Designing a minibinder against a MarR-type protein

The chemical problem at this site is that charged, polar and nonpolar side chains lie close together. A binder has to cover the greasy surface while leaving polar groups either a partner or access to water. The target is an HTH marR-type domain-containing protein, and the minibinder has 73 residues. Every structure and binding effect described here is a computational prediction, not a measurement.

Target sequence: MVTAGPGGGRATPLPQDAEPSTGLGSSLAYLLSRAERSVNRALAAALAAEDVSVEQWRILQALADGRGHSMGDLAEAALMPHPTLTKAVDRLVERAVVYRGHDPADRRKVAVFLAGRGSDLLGRLEAGIAEHHRAILAAYGPERTGRLMRDLELLVRALED

Starting design: MPTFTDPADARRAFRDSVRRLAPSGRRFRLRIRLRRPGESEAQAFEFEFDPKRPPIVAFEAFHFAVAAFFASR

Predicted complex (target, then binder):
Amino acid sequence: MVTAGPGGGRATPLPQDAEPSTGLGSSLAYLLSRAERSVNRALAAALAAEDVSVEQWRILQALADGRGHSMGDLAEAALMPHPTLTKAVDRLVERAVVYRGHDPADRRKVAVFLAGRGSDLLGRLEAGIAEHHRAILAAYGPERTGRLMRDLELLVRALED
Amino acid sequence: MPTFTDPADARRAFRDSVRRLAPSGRRFRLRIRLRRPGESEAQAFEFEFDPKRPPIVAFEAFHFAVAAFFASR
């Protein structure tokens, strides 16, 4: 809602169609959680063909650049606490899709690397992930989706400062 | 500069380029050209890879842009 401007004429601006926050459905945090749940449900379905969880996929994607990554870097990238990440990495090691080695920049640190079988697994998932992206674009629109992604990135940056 | 009419080929080339260049630890840019089948003109795209950011950010941005290009007419 806007009020009449100071010092100007007496025109009252019309209110925007936006409604004030009412109940749980209009909460920013609730809407983000619902959106994430909806997006991840479709993503999880695409990953299920290879028995890969969304969390495991985030780890694999973080390693897809061919570099070794520390557990700290992976925890941030996968959005996981360290103890949960350790268990997830252990399971991926058991599947021979990742392996632990030394950080090339600091041999005292452990780094995790994508194994050849992990790269092959990501390759097999690509068609389903591509279909997941196409479904979002079809439902929401390419331009609208791009604007949303940009705005979410800006929001995260603003809150992390 | 490679030109792609198939989104799977574009994704593979991007992944291969990142795996080749990212171990340097330096920021880099990848330029690709996409062309819809039946069109004579290609459109160039640039993607920046920043090793300080999670790689998923770059891969998802690229995958989304490719999907959007081929979905539009």

Target residues are always labelled as such, and all others belong to the binder. At the start, helix 1 sets R15, V18 and A22 against target E126, D65 and R67, respectively. A loop hydrogen-bonds to target R67 through the backbone at P51. Helix 2 runs from P55, against target A62, D65 and H69, to F64, against target L137, T145, G146 and M149. Each step edits the running best and is compared with it.

1. Q: True or false: P51S+K52Q strengthens predicted binding to the target. A: True, it improves. Loop residue 51 keeps its backbone hydrogen bond to target R67. K52 has no stable partner, whereas Q52 grazes target R67, H69 and D73. Elsewhere, R11 gains contact with target E126 and P54 with target A62 and H69, while R53 is no longer near the like charge of target R157. F49 leaves target D65, and P55 leaves target H69. A more flexible, less positive loop may settle better, though neither edit can be credited alone. Both are carried forward.

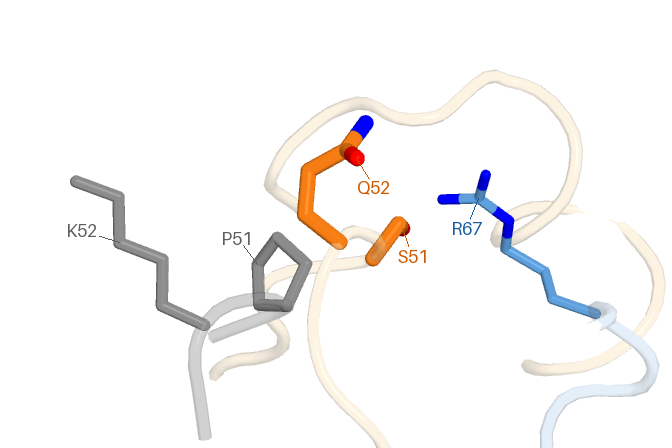
P51S+K52Q is shown near target R67, with old side chains gray, new ones orange and target residues blue. Throughout, dashed lines are the polar contacts of just the one model drawn; the text counts only contacts that most of the models share.

2. Q: Is predicted binding worse or better with R53L? A: Far worse. The variant has no reliable bound position. In the running best, loop residue R53 only brushes target D65, H69 and E76, so its contacts do not explain so large a loss. Leucine may be a poor match for these polar, partly acidic surroundings. R53 stays.

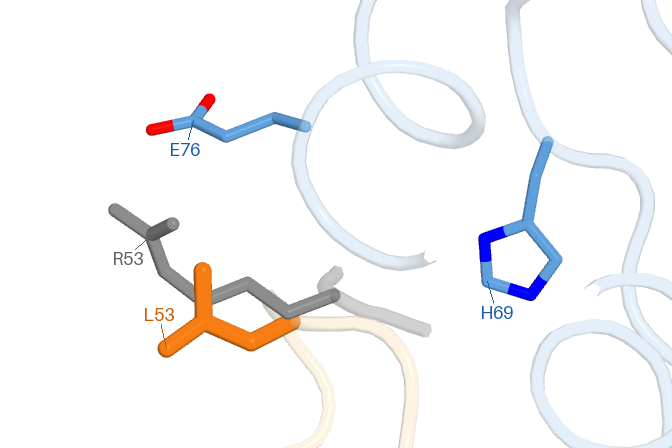
R53L is shown with target H69 and E76.

3. Q: May I ask whether Q52K+E60K is bad news for predicted binding? A: Yes, very bad news. No dependable complex emerges. The loop edit restores the starting lysine, while the helix 2 edit replaces a glutamate that lies against target Q61 and hydrogen-bonds to it. Both add positive charge, which may be unwelcome on a surface bearing several arginines. Neither is kept.

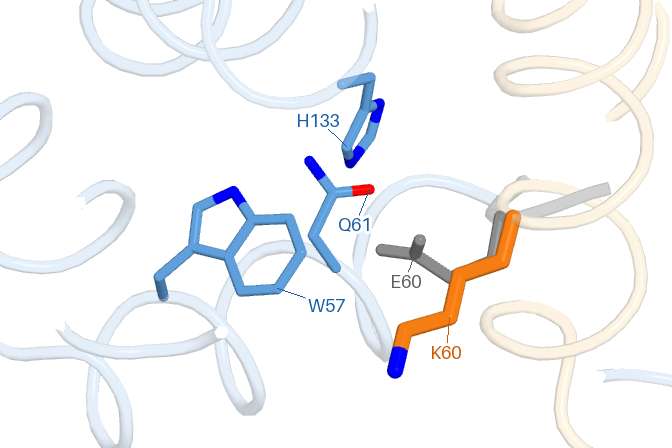
E60K is shown with target W57, Q61 and H133.

4. Q: Is the V18K+E60L variant expected to keep, gain or lose binding? A: It is likely to lose a great deal. V18 in helix 1 rests on target D65, where lysine could in principle form a salt bridge, but the variant cannot be placed with confidence. Leucine's side chain also cannot make the hydrogen bond that E60 offers target Q61. Either edit could be responsible, and both are dropped.

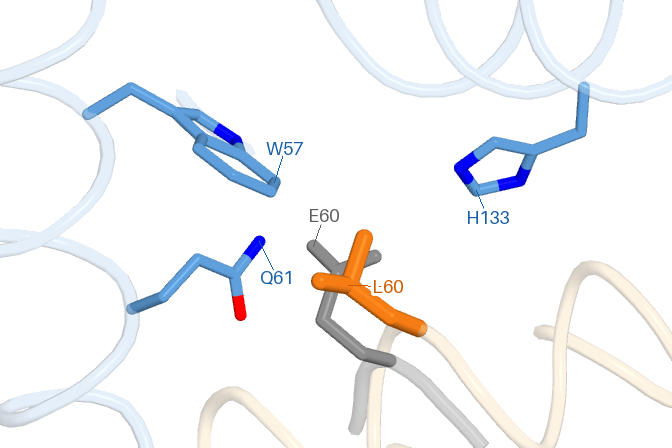
E60L is shown with target W57, Q61 and H133.

5. Q: True or false: V18F+Q52E strengthens predicted binding. A: False; it gets much weaker. The bound arrangement becomes uncertain. Phenylalanine may be too bulky for valine's place against target D65, and glutamate brings a negative charge to a loop position near target D73 as well as target R67. These possibilities cannot be separated, and the running best stands.

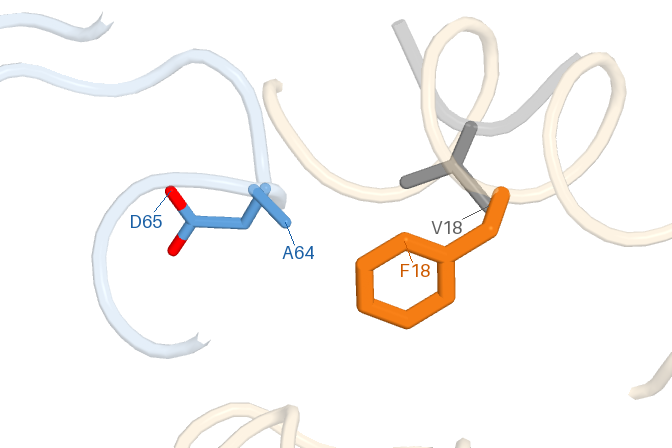
V18F is shown with target A64 and D65.

6. Q: Is modelled binding worse or better with E60T? A: Worse. E60 touches and hydrogen-bonds to target Q61, whereas T60 finds no lasting partner. This lone edit suggests that the position needs enough length to reach the target's polar groups. Threonine is short, and its branching also tends to suit helices less well. E60 stays.

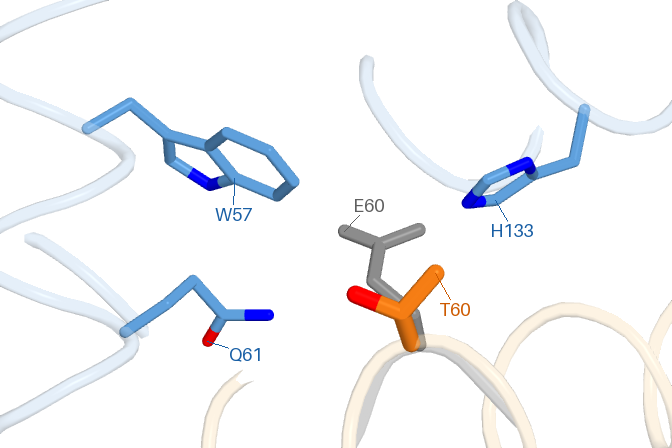
E60T is shown with target W57, Q61 and H133.

7. Q: Would you say that R11F+R15D is bad news for predicted binding? A: Yes, very bad news. The binder has no convincing placement. In the running best, both helix 1 arginines meet target E126, R11 through packing and R15 through a salt bridge. Aspartate would set one acid against another, a plausible cause, although the bulky F11 may contribute. The pair is discarded.

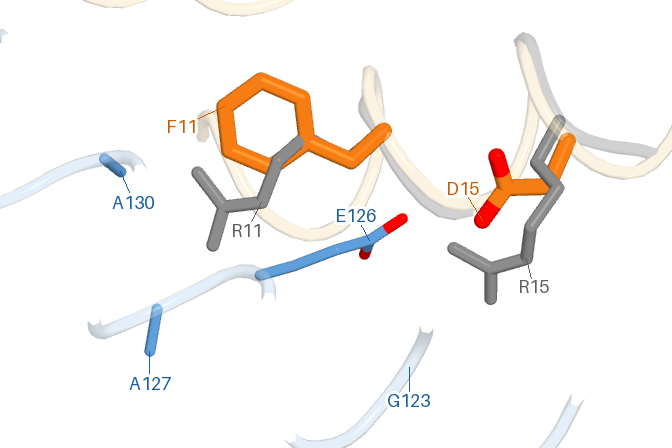
R11F+R15D, laid onto the earlier design's pose, is shown with target G123, E126, A127 and A130.

8. Q: Should we expect F59Y+E60K to keep, gain or lose binding? A: It is expected to lose heavily. No trustworthy bound structure results. F59 in helix 2 lies on target A64, where tyrosine's hydroxyl might lack a partner. E60K again replaces the glutamate bonded to target Q61. Its presence in step 3 makes the charge reversal a suspect, but neither step isolates it. Both edits are dropped.

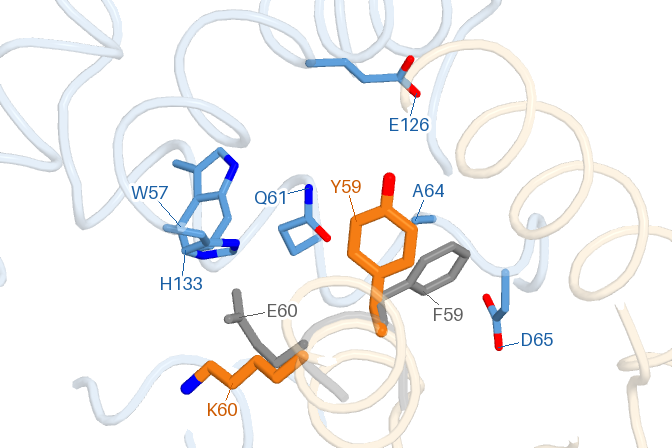
F59Y+E60K is shown with target W57, Q61, A64, D65, E126 and H133.

9. Q: True or false: R15F+E60Q strengthens computed binding. A: False; it gets weaker. Q60 preserves the hydrogen bond to target Q61, and F59 gains contact with target Q61 and D65. However, position 15 trades its salt bridge with target E126 for packing against target A64. The lost charge pair is a likely cost, though neutralizing E60 may also matter. The running best is unchanged.

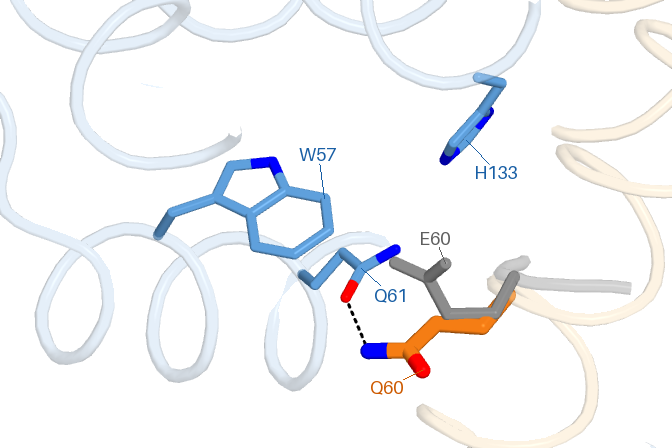
E60Q is shown with target W57, Q61 and H133.

10. Q: Is predicted binding worse or better with S51Y+R53H? A: Worse. Y51 retains the loop's backbone hydrogen bond to target R67. H53 also makes a backbone hydrogen bond to that residue, replacing arginine's faint contacts with target D65, H69 and E76. The contacts do not account for the decline. Neither edit is kept.

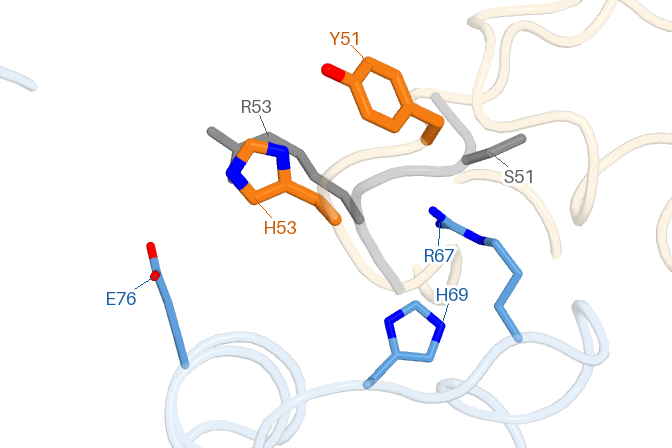
S51Y+R53H is shown with target R67, H69 and E76.

11. Q: May I ask whether F64T is bad news for modelled binding? A: Yes, it is bad news. From helix 2, F64 covers a largely nonpolar patch formed by target L137, T145, G146 and M149. T64 merely skims target H133. The small polar side chain probably gives up the benefit of burying that patch away from water. F64 stays.

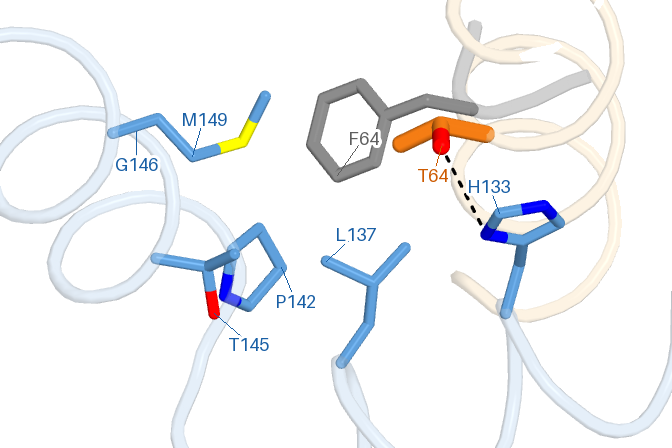
F64T is shown with target H133, L137, P142, T145, G146 and M149.

12. Q: Is the P23Y+P55K variant expected to keep, gain or lose binding? A: It is likely to lose a great deal. Its position on the target is unresolved. P23 in helix 1 has only glancing contact with target R67, while P55 sits against target A62 and D65. Proline suits the start of a helix, so a long, charged lysine may disturb the seating of helix 2, but the tyrosine could also be at fault. Both prolines stay.

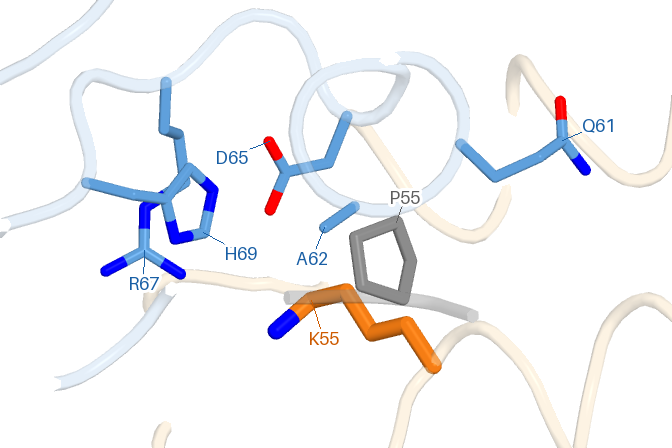
P55K is shown with target Q61, A62, D65, R67 and H69.

13. Q: True or false: R11G strengthens predicted binding. A: True, it improves greatly. R11 leans on target E126, which G11 hardly reaches. Its neighbors now engage: A8 meets target E126 and A127, and R12 hydrogen-bonds to the backbone of target G123. Removing a long side chain may let this end of helix 1 sit closer. That apparently outweighs the contacts lost between A22 and target R67, and between P54 and target A62 and H69. R11G is carried forward.

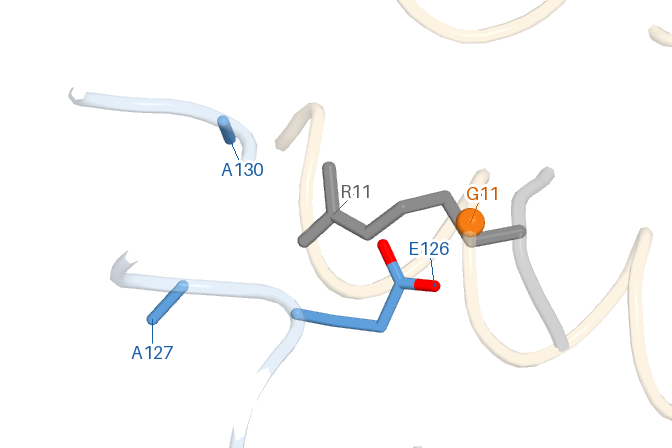
R11G is shown with target E126, A127 and A130.

14. Q: Is computed binding worse or better with R12H+F64L? A: Worse. H12 still touches target G123 and E126 but lacks arginine's hydrogen bond to the target backbone. L64 keeps target L137 and M149 and adds target H133, yet loses target T145 and G146. A67 also leaves target L137, and new contacts at A22 and P54 do not compensate. Shorter reach at either edited position could explain the result. Both edits are dropped.

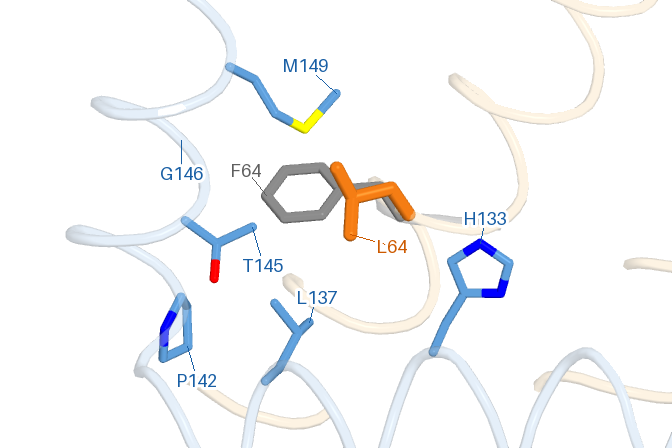
F64L is shown with target H133, L137, P142, T145, G146 and M149.

15. Q: Would you say that I56E+A71L is bad news for predicted binding? A: No, it is good news. Early in helix 2, I56 presses against target R58, Q61 and A62, whereas E56 only grazes target Q61, A62 and A77. At the far end, A71 scarcely reaches target P142, whereas L71 lies against target R134, L137 and A138. R19 gains contact with target S119 and F59 with target Q61. F64 exchanges target G146 for target H133, and E60 loses its hydrogen bond to target Q61, so that particular bond seems dispensable. Leucine plausibly extends the nonpolar interface, but neither edit is tested alone. Both are carried forward.

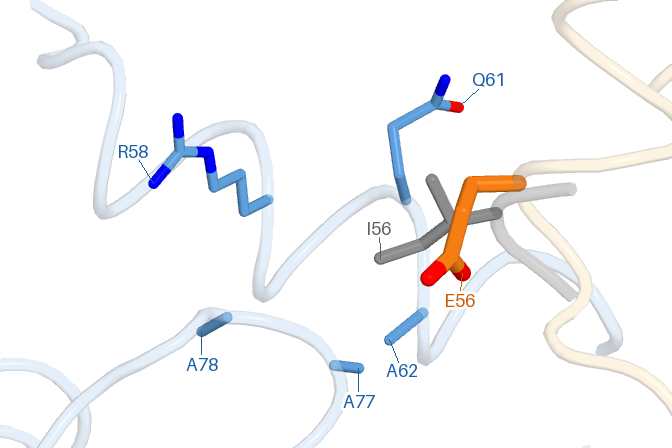
I56E is shown with target R58, Q61, A62, A77 and A78.

16. Q: Should we expect R15I+F49N to keep, gain or lose binding? A: It is expected to lose heavily. I15 touches target L122 and E126 but cannot reproduce arginine's salt bridge with target E126 or its hydrogen bond to target Q61. In strand 2, N49 loses phenylalanine's slight contact with target D65. The hold of P23 and S51 on target R67 also disappears, although E60 regains its bond to target Q61. Together with steps 7 and 9, this suggests that R15 matters, though each step includes a second edit. The running best stands.

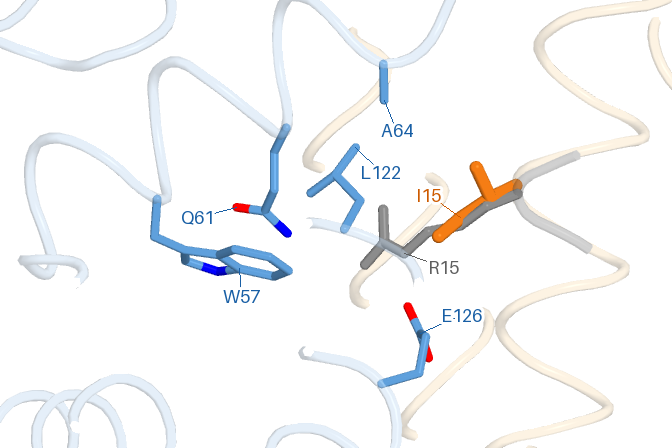
R15I is shown with target W57, Q61, A64, L122 and E126.

17. Q: True or false: A22K+F64S strengthens predicted binding. A: False; it gets weaker. A22 in helix 1 rests on target D65, but K22 forms no salt bridge there and only brushes target R67. F64 covers target H133, I136, L137, T145 and M149, while S64 just skims target H133 and L137. R15 and E56 gain some packing, but R19 and P23 lose some, and S51 loses its bond to target R67. As in step 11, uncovering the nonpolar patch probably contributes. Neither edit is kept.

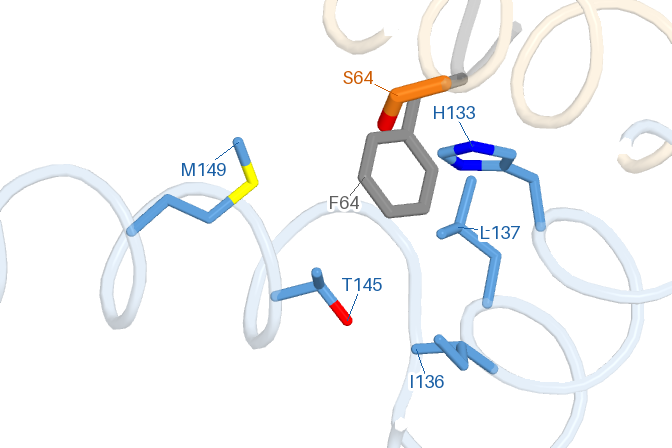
F64S is shown with target H133, I136, L137, T145 and M149.

The overall best design comes from step 15 and carries R11G+P51S+K52Q+I56E+A71L. It is predicted to bind far better than the starting design, and its interface is modelled with confidence.

Final design: MPTFTDPADAGRAFRDSVRRLAPSGRRFRLRIRLRRPGESEAQAFEFEFDSQRPPEVAFEAFHFAVAAFFLSR

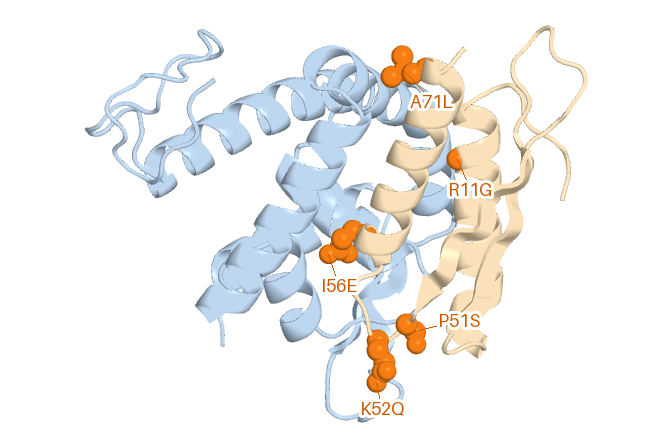
The whole final complex is shown with the target pale blue, the binder pale orange and side chains that differ from the start as orange spheres.

On helix 1, the predictions favor long, positive hydrogen-bond donors next to small residues. R15 pairs with target E126 and bonds to target Q61, R12 reaches the backbone of target G123, and R19 bonds to target S119. Glycine is preferred to arginine at position 11, apparently because it lets A8 and R12 approach. The compact V18 and A22 rest on target D65. In the loop, the favored residues are polar: S51 holds target R67 through a backbone bond, Q52 is uncharged, and R53 forms a salt bridge with target E153 in the final complex.

On helix 2, the predictions favor broad nonpolar coverage. P55 and F59 sit around target A62 and A64, the large aromatic F64 covers the patch around target L137 and M149, and A67 and L71 extend that contact toward target R134 and A138. Between them, E60 and H63 supply hydrogen bonds to target H133 and E126, respectively. The clearest things to avoid are a small polar residue at 64, a short side chain such as threonine at 60, and leucine at 53. On the weaker evidence of paired edits, the predictions also disfavor replacing R12 or R15, enlarging V18, or putting lysine at 55 or 60.